The starting design is an 80-residue, three-helix minibinder that sits against the C-terminal helix and nearby loops of a bacterial methylated-DNA--protein-cysteine methyltransferase. Every structure and binding outcome here is computed rather than measured.

Target sequence: MFVVESPIGPLGVAVEGDVVVGVRFGAAPGPAAEHPAAAQLTAYFAGESTAFTVPVRMRGGSDFERAVWTEIAKIPYGEMMTYGAIATALGDPGAARAVGTACNHNPVPVIVPCHRVVGAGGRMVGFGGGLERKRRLLELEARVALTRAWS

Starting design: SHSVPEFMREIEKLVREVEELIAEGAGENREAIAEKLSRIEKLLNELERFVKANGFDTPQTMELLEKYRQKLQELRRRAQ

Modelled complex:
Amino acid sequence: MFVVESPIGPLGVAVEGDVVVGVRFGAAPGPAAEHPAAAQLTAYFAGESTAFTVPVRMRGGSDFERAVWTEIAKIPYGEMMTYGAIATALGDPGAARAVGTACNHNPVPVIVPCHRVVGAGGRMVGFGGGLERKRRLLELEARVALTRAWS
Amino acid sequence: SHSVPEFMREIEKLVREVEELIAEGAGENREAIAEKLSRIEKLLNELERFVKANGFDTPQTMELLEKYRQKLQELRRRAQ
């Protein structure tokens, strides 16, 4: 595991070769790395990149949780979806609460963008890294979208 | 239903259309220009409400919105 500094605090990044297998918020001090994920996370938080191309392996999770994480990965930068919209996309429209639980169990937050899943009316209901980090991720993406349009 | 990228795509399209109409002849295109400028203003108001409702109204974000409002005022002056 290596550490990437960010505006939302230190991020612990777990890798197996080139593949990212975990991201943790509030990591203890630790080594930096030259891994491609470190460069991409740094560029993301600098507002210089809107996409991650590093390979990700989602470890664990039920079949339902994996399906949720797959749908989350499709949410474009600067966009948001509701828990209910995700549940409906999976063919289980009554499962919004279970979608929220799966979002909180996301082993690779930021890169797999569970912060882009919100409650009705944009309500920030939960996030494994805390609601302030979620708000800051969403604000960053909104601000970058505004900046890029202006340019 | 809207997102910041969607707002901006619509606004940029309208800005381009207004600039083209002004270049063709602002006086001859006065009504079309006025209609499009009104639509830009409505979208900027909606975007500002969206930004505030989601808690994205940082000083940096509000400064960017103000720059777009200044662009709208510039287009209005050029259309006169």
């Amino acid at each position: 595991m290596f550490v990437v500094e960010s505006p939302i605090g230190p991020l612990g990044v777990a890798v197996e070769g080139d593949v990212v297998v975990g991201v943790r918020f509030g990591a203890a001090p630790g080594p930096a790395a030259e891994h491609p994920a470190a460069a991409q996370l740094t560029a993301y938080f600098a507002g210089e990149s809107t996409a991650f191309t590093v390979p990700v392996r989602m470890r664990g999770g039920s079949d339902f949780e994996r399906a949720v994480w797959t749908e989350i990965a499709k949410i474009p930068y600067g966009e948001m979806m509701t828990y209910g919209a995700i549940a409906t996309a999976l063919g289980d429209p009554g499962a919004a609460r279970a979608v929220g639980t799966a979002c909180n169990h996301n082993p690779v937050p930021v890169i797999v963008p569970c912060h882009r899943v919100v409650g009705a009316g944009g309500r920030m209901v939960g996030f494994g890294g805390g609601l302030e980090r979620k708000r800051r991720l969403l604000e960053l993406e909104a601000r970058v979208a505004l900046t890029r349009a202006w340019s | 239903s809207h997102s910041v990228p969607e707002f901006m795509r619509e606004i940029e399209k309208l800005v381009r259309e207004v600039e083209e109409l002004i270049a063709e002849g602002a006086g001859e295109n006065r009504e079309a220009i006025a209609e499009k400028l009104s639509r830009i203003e409505k979208l900027l108001n909606e975007l500002e409400r969206f930004v505030k409702a989601n808690g994205f109204d940082t000083p940096q974000t509000m400064e960017l919105l103000e720059k777009y409002r200044q662009k709208l005022q510039e287009l209005r002056r050029r259309a006169q």

The binder's Val4, Met8, Thr61 and Leu64 surround target Leu146, while its Phe56 lies further along the same target helix. Binder Tyr68 meets target Trp150, and binder Ser3 and Thr58 hydrogen-bond to target Glu79 and Glu139, respectively. Each candidate makes replacements in the current lead, the best binder so far.

## Candidate 1

Binder Phe50 rests on target Met80, and binder Leu64 on target Leu146. Is the design improved by Phe50→Val with Leu64→Asp?

Prediction: It appears not; binding worsens greatly. No reliable pose emerges. Burying a charge against leucine is probably costly, though the smaller valine may also contribute.

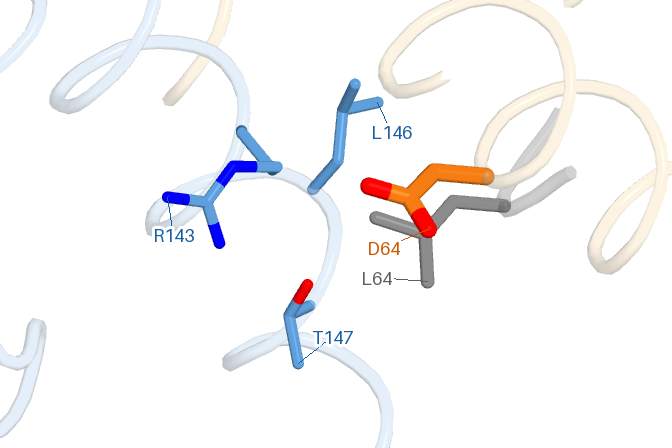
Leu64→Asp near target Arg143, Leu146 and Thr147, with the old side chain gray, the new one orange and target residues blue. Each close-up shows one of several predicted models, with close polar atoms joined by dashes; only those that persist from model to model count as bonds in the text.

## Candidate 2

Binder Thr61 and Leu64 both touch target Leu146. How does Thr61→Tyr with Leu64→Val compare with the current lead?

Prediction: It probably underperforms by a wide margin. Its placement is uncertain. Tyrosine may crowd the interface while valine leaves a gap.

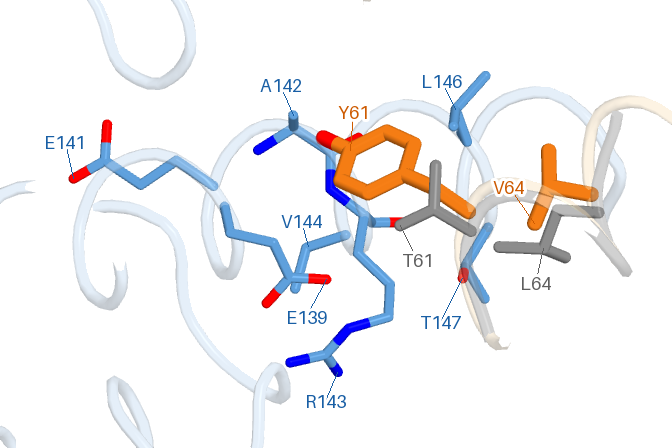
Thr61→Tyr and Leu64→Val, overlaid on the earlier pose, near target Glu139, Arg143 and Leu146.

## Candidate 3

Binder Asn54 grazes target Met80, Gly122, Met124 and Arg135. Binder Tyr68 touches target Ala149 and Trp150 and hydrogen-bonds to the target backbone at Leu146 and Trp150. Is Asn54→Arg with Tyr68→Phe likely to strengthen binding?

Prediction: Yes, likely, and both replacements carry forward. The arginine hydrogen-bonds to the backbone of target Gly121. The phenylalanine gives up tyrosine's hydrogen bonds and lies against target Leu146 and Trp150. Either longer reach or nonpolar packing could explain the gain.

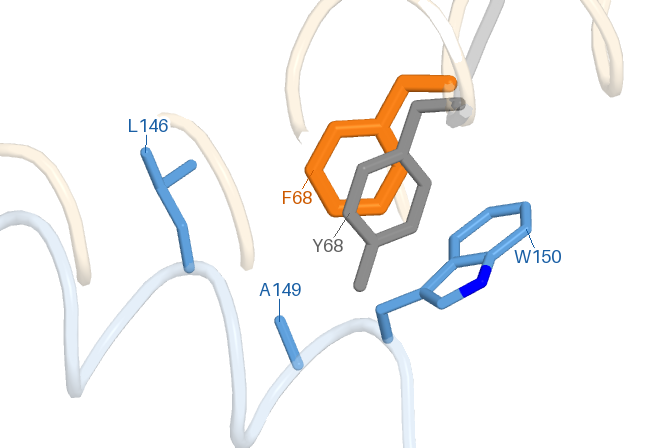
Tyr68→Phe beside target Leu146, Ala149 and Trp150.

## Candidate 4

Binder Arg54 bonds to target Gly121, and binder Phe56 covers target Leu138, Glu139 and Ala142. Does Arg54→Leu with Phe56→Tyr make the binder stickier?

Prediction: No, much less sticky. Leucine touches target Gly122 but loses the hydrogen bond, while tyrosine keeps the ring's partners. The missing bond or a poorly accommodated hydroxyl may be responsible.

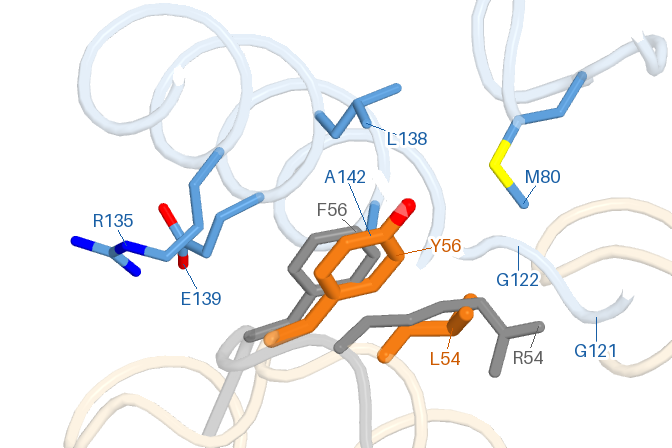
Arg54→Leu and Phe56→Tyr near target Gly121, Gly122, Leu138, Glu139 and Ala142.

## Candidate 5

Binder Val4 nestles against target Ala142, Ala145 and Leu146. Does the design bind better with Val4→Thr?

Prediction: No, far worse. Threonine touches the same residues, but binder Arg54 loses its bond to target Gly121. Since threonine and valine are similar in size, this nonpolar patch probably disfavors the hydroxyl.

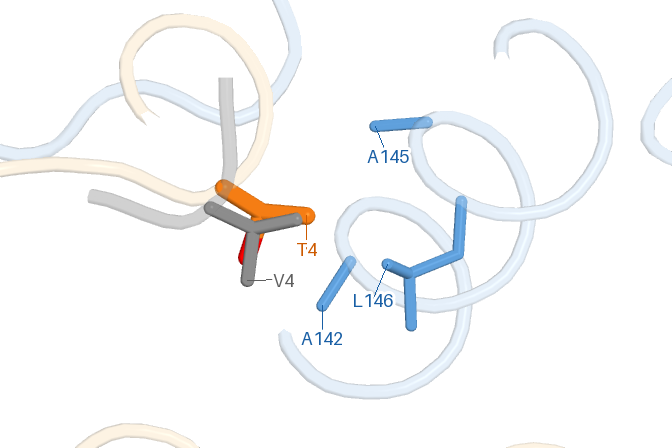
Val4→Thr beside target Ala142, Ala145 and Leu146.

## Candidate 6

Binder Pro5 meets target Gly78, Glu79 and Ala145, and binder Phe56 meets target Leu138, Glu139 and Ala142. How does Pro5→Thr with Phe56→His fare against the current lead?

Prediction: It fares much worse. No dependable binding arrangement appears. Losing proline's rigidity or making the ring more polar could each hurt.

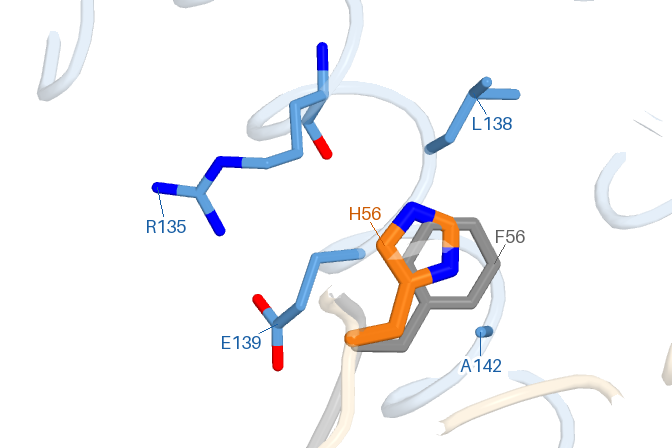
Phe56→His near target Arg135, Leu138, Glu139 and Ala142.

## Candidate 7

Binder Met8 lies on target Leu146 and Ala149, and binder Phe56 on target Leu138, Glu139 and Ala142. Is the binder improved by Met8→Trp with Phe56→Leu?

Prediction: It appears not; binding worsens sharply. The pose is unresolved. Tryptophan may be too bulky, and leucine may fit poorly where a flat ring sat.

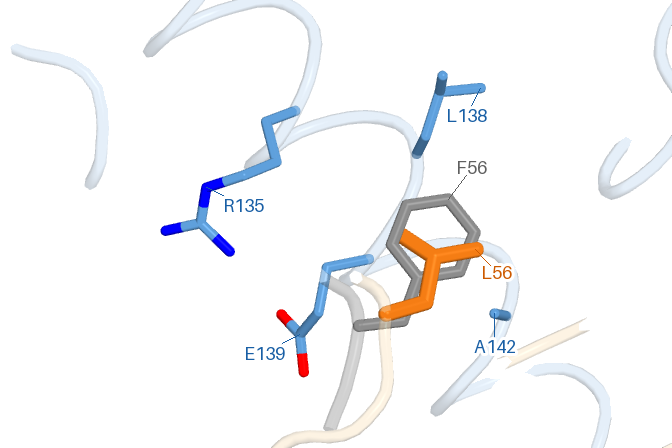
Phe56→Leu near target Arg135, Leu138, Glu139 and Ala142.

## Candidate 8

Met8 reaches target Leu146 and Ala149 from the binder's first helix. How does Met8→Pro compare with the current lead?

Prediction: It probably underperforms badly. The binder finds no convincing position. Proline lacks the backbone hydrogen a helix needs, so it likely distorts this one while also removing methionine's contacts.

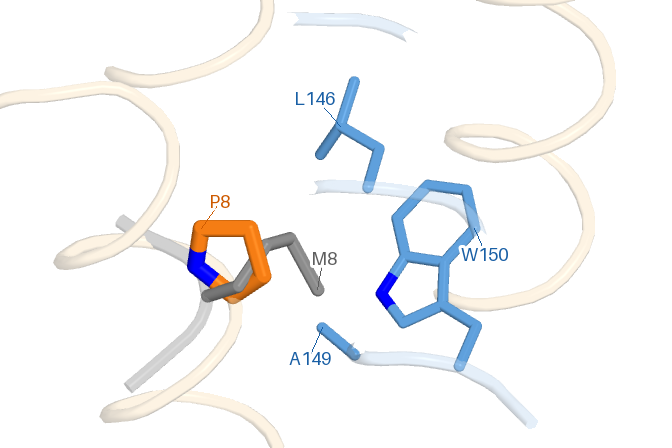
Met8→Pro near target Leu146, Ala149 and Trp150.

## Candidate 9

Binder Phe56 covers target Leu138, Glu139 and Ala142, and in the current lead, binder Thr61 hydrogen-bonds to that glutamate. Is Phe56→Tyr with Thr61→Ser likely to strengthen binding?

Prediction: No, it probably weakens it greatly. No trustworthy pose results. Adding a hydroxyl and removing a methyl both make the surface more polar, which may undermine packing.

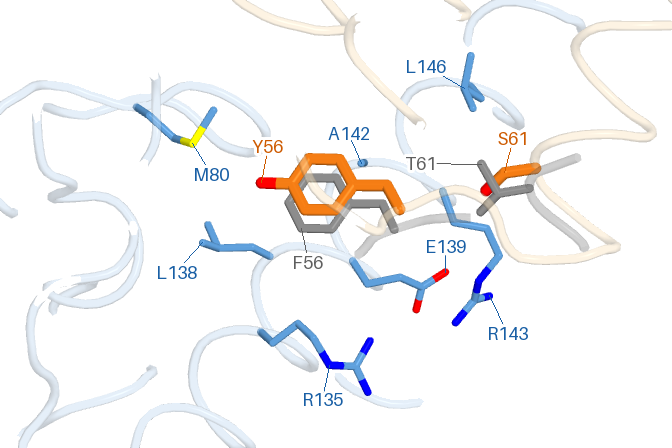
Phe56→Tyr and Thr61→Ser near target Leu138, Glu139, Ala142 and Leu146.

## Candidate 10

Binder Val4 contacts target Ala142, Ala145 and Leu146, while binder Thr61 bonds to target Glu139. Does Val4→Arg with Thr61→Tyr make the binder stickier?

Prediction: No, far less sticky. The binder cannot be placed reliably. Both side chains may be too large, and arginine brings charge to a nonpolar patch.

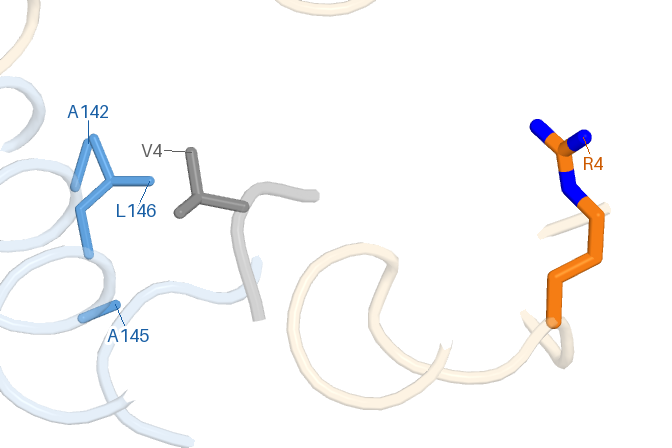
Val4→Arg, overlaid on the earlier pose, near target Ala142, Ala145 and Leu146.

## Candidate 11

Leu47, in the binder's second helix, only brushes target Leu146. Does the design bind better with Leu47→Gly?

Prediction: No, much worse. The pose becomes uncertain, which so slight a contact does not explain. Glycine probably loosens the helix and leaves a cavity in the binder's core.

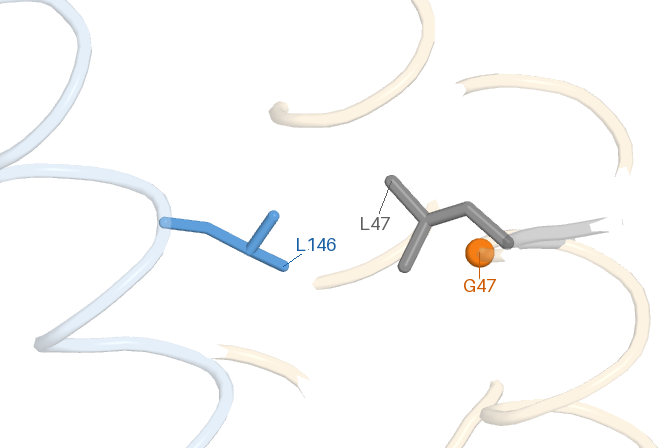
Leu47→Gly near target Leu146.

## Candidate 12

Gly55, in a binder loop, skims target Arg135, while binder Leu64 presses on target Leu146. How does Gly55→Trp with Leu64→Asn fare?

Prediction: It fares far worse than the current lead. No clear pose emerges. The loop may need glycine's flexibility, and polar asparagine likely suits the target leucine poorly.

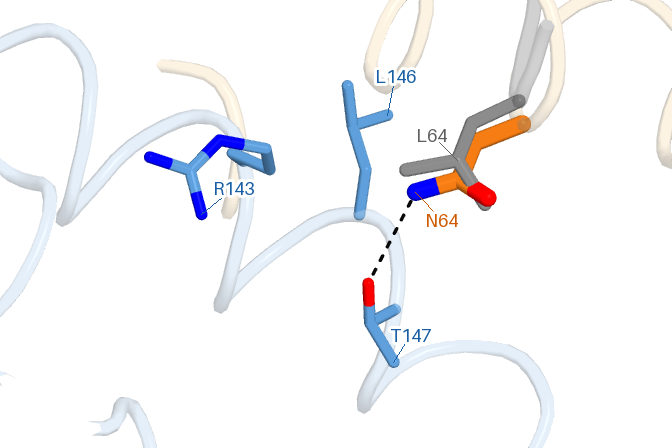
Leu64→Asn near target Arg143, Leu146 and Thr147.

## Candidate 13

Binder Glu6 sits near the like-charged target Glu79, and binder Thr61 bonds to target Glu139. Is the binder improved by Glu6→Gly with Thr61→Val?

Prediction: It appears so, and this becomes the current lead. Glycine makes no lasting target contact. Valine trades the hydrogen bond for packing against target Arg143 and Leu146, while binder Phe68 loses touch with that leucine. Less repulsion, a compact nonpolar fit, or both may account for the gain.

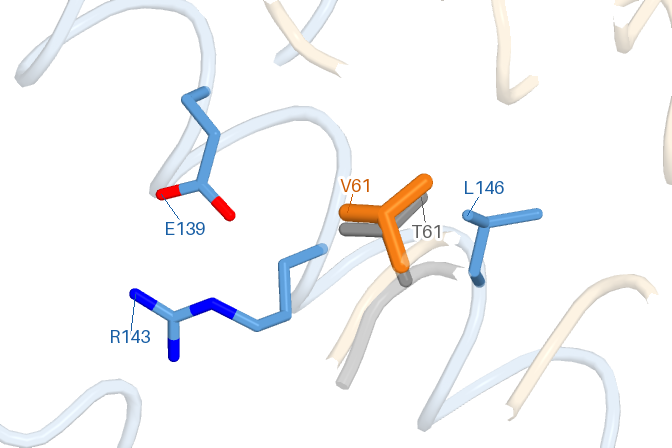
Thr61→Val beside target Glu139, Arg143 and Leu146.

## Candidate 14

Val15, in the binder's first helix, has no consistent target contact. How does Val15→Ala compare with the current lead?

Prediction: It probably outperforms it, and the replacement is kept. Binder Ala15, Met8 and Ile11 now meet target Trp150, while binder Lys67 no longer does. Binder Pro5 also gains contact with target Glu79. The smaller side chain seems to make room for the tryptophan against the first helix.

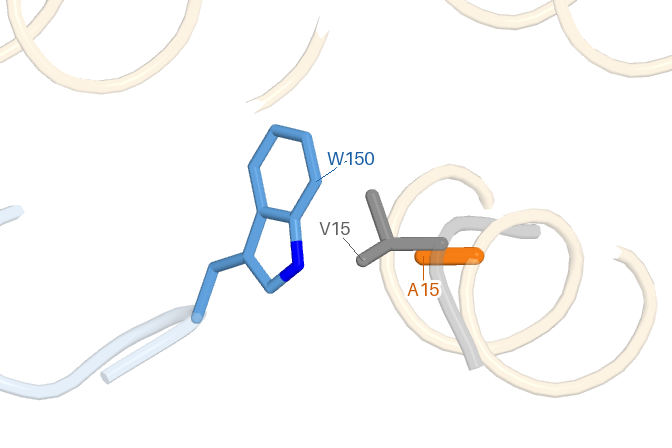
Val15→Ala beside target Trp150.

## Candidate 15

Binder Leu72 lies at the fringe of target Trp150. Is Leu72→Thr likely to strengthen binding?

Prediction: No, probably neutral, so the current lead stays. Threonine also just grazes the tryptophan, and binder Phe68 loses contact with target Ala149. Position 72 may be too peripheral for this replacement to matter.

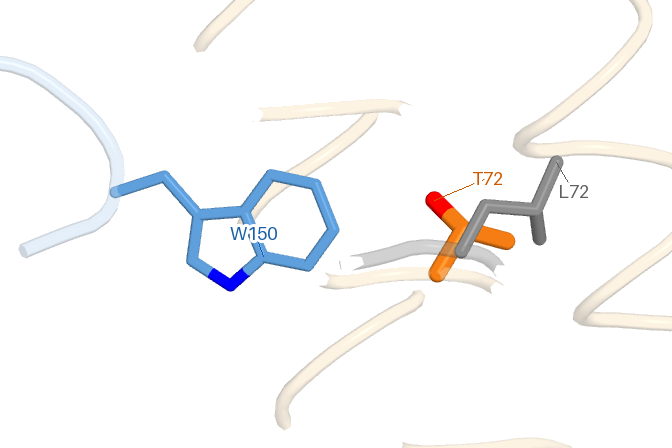
Leu72→Thr near target Trp150.

## Candidate 16

Binder Ala15 touches target Trp150, and binder Leu64 touches target Leu146 and Thr147. Does Ala15→Val with Leu64→Val make the binder stickier?

Prediction: No, much less sticky. Target Trp150 loses its packing with binder positions 8, 11 and 15 and its backbone hydrogen bond to binder Glu12, returning to binder Lys67. Binder Val64 reaches only target Leu146, while binder Val4 gains target Ala145. Restoring Val15 probably displaces the tryptophan, and shortening residue 64 may add to the cost.

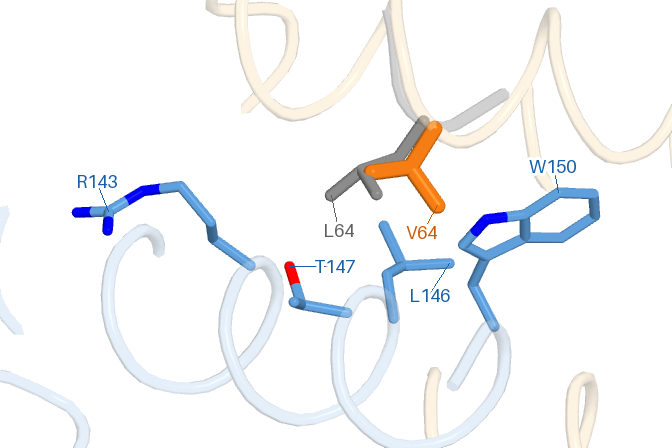
Leu64→Val near target Arg143, Leu146, Thr147 and Trp150.

## What the predictions favor

Candidate 14 is the best design, predicted to bind far better than the start and with a confidently modelled interface. It carries Glu6→Gly, Val15→Ala, Asn54→Arg, Thr61→Val and Tyr68→Phe.

Final design: SHSVPGFMREIEKLAREVEELIAEGAGENREAIAEKLSRIEKLLNELERFVKARGFDTPQVMELLEKFRQKLQELRRRAQ

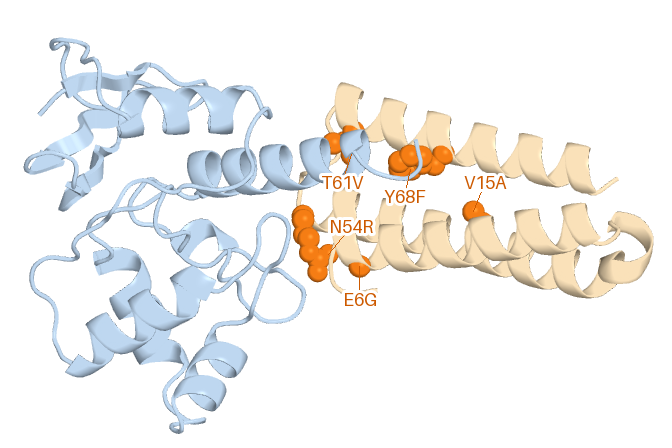
The final complex, with the target pale blue, the binder pale orange and side chains that differ from the start as orange spheres.

The predictions favor a close nonpolar fit around target Leu146, supplied by binder Val4, Met8, Val61, Leu64, Leu65 and Phe68. They also favor a small residue at binder position 15 to accommodate target Trp150, and phenylalanine at binder position 56 over target Leu138, Glu139 and Ala142. Polar contacts line the rim: binder Ser3 and Arg9 with target Glu79, binder Thr58 with target Glu139, and binder Arg54 and Glu12 with the target backbone.

Within the binder, single replacements argue against a polar residue at position 4, proline at 8 and glycine at 47. Paired replacements suggest, less certainly, avoiding negative charge at 6, any of the tested substitutes for phenylalanine at 56, a bulky ring at 61, and shorter or polar side chains at 64.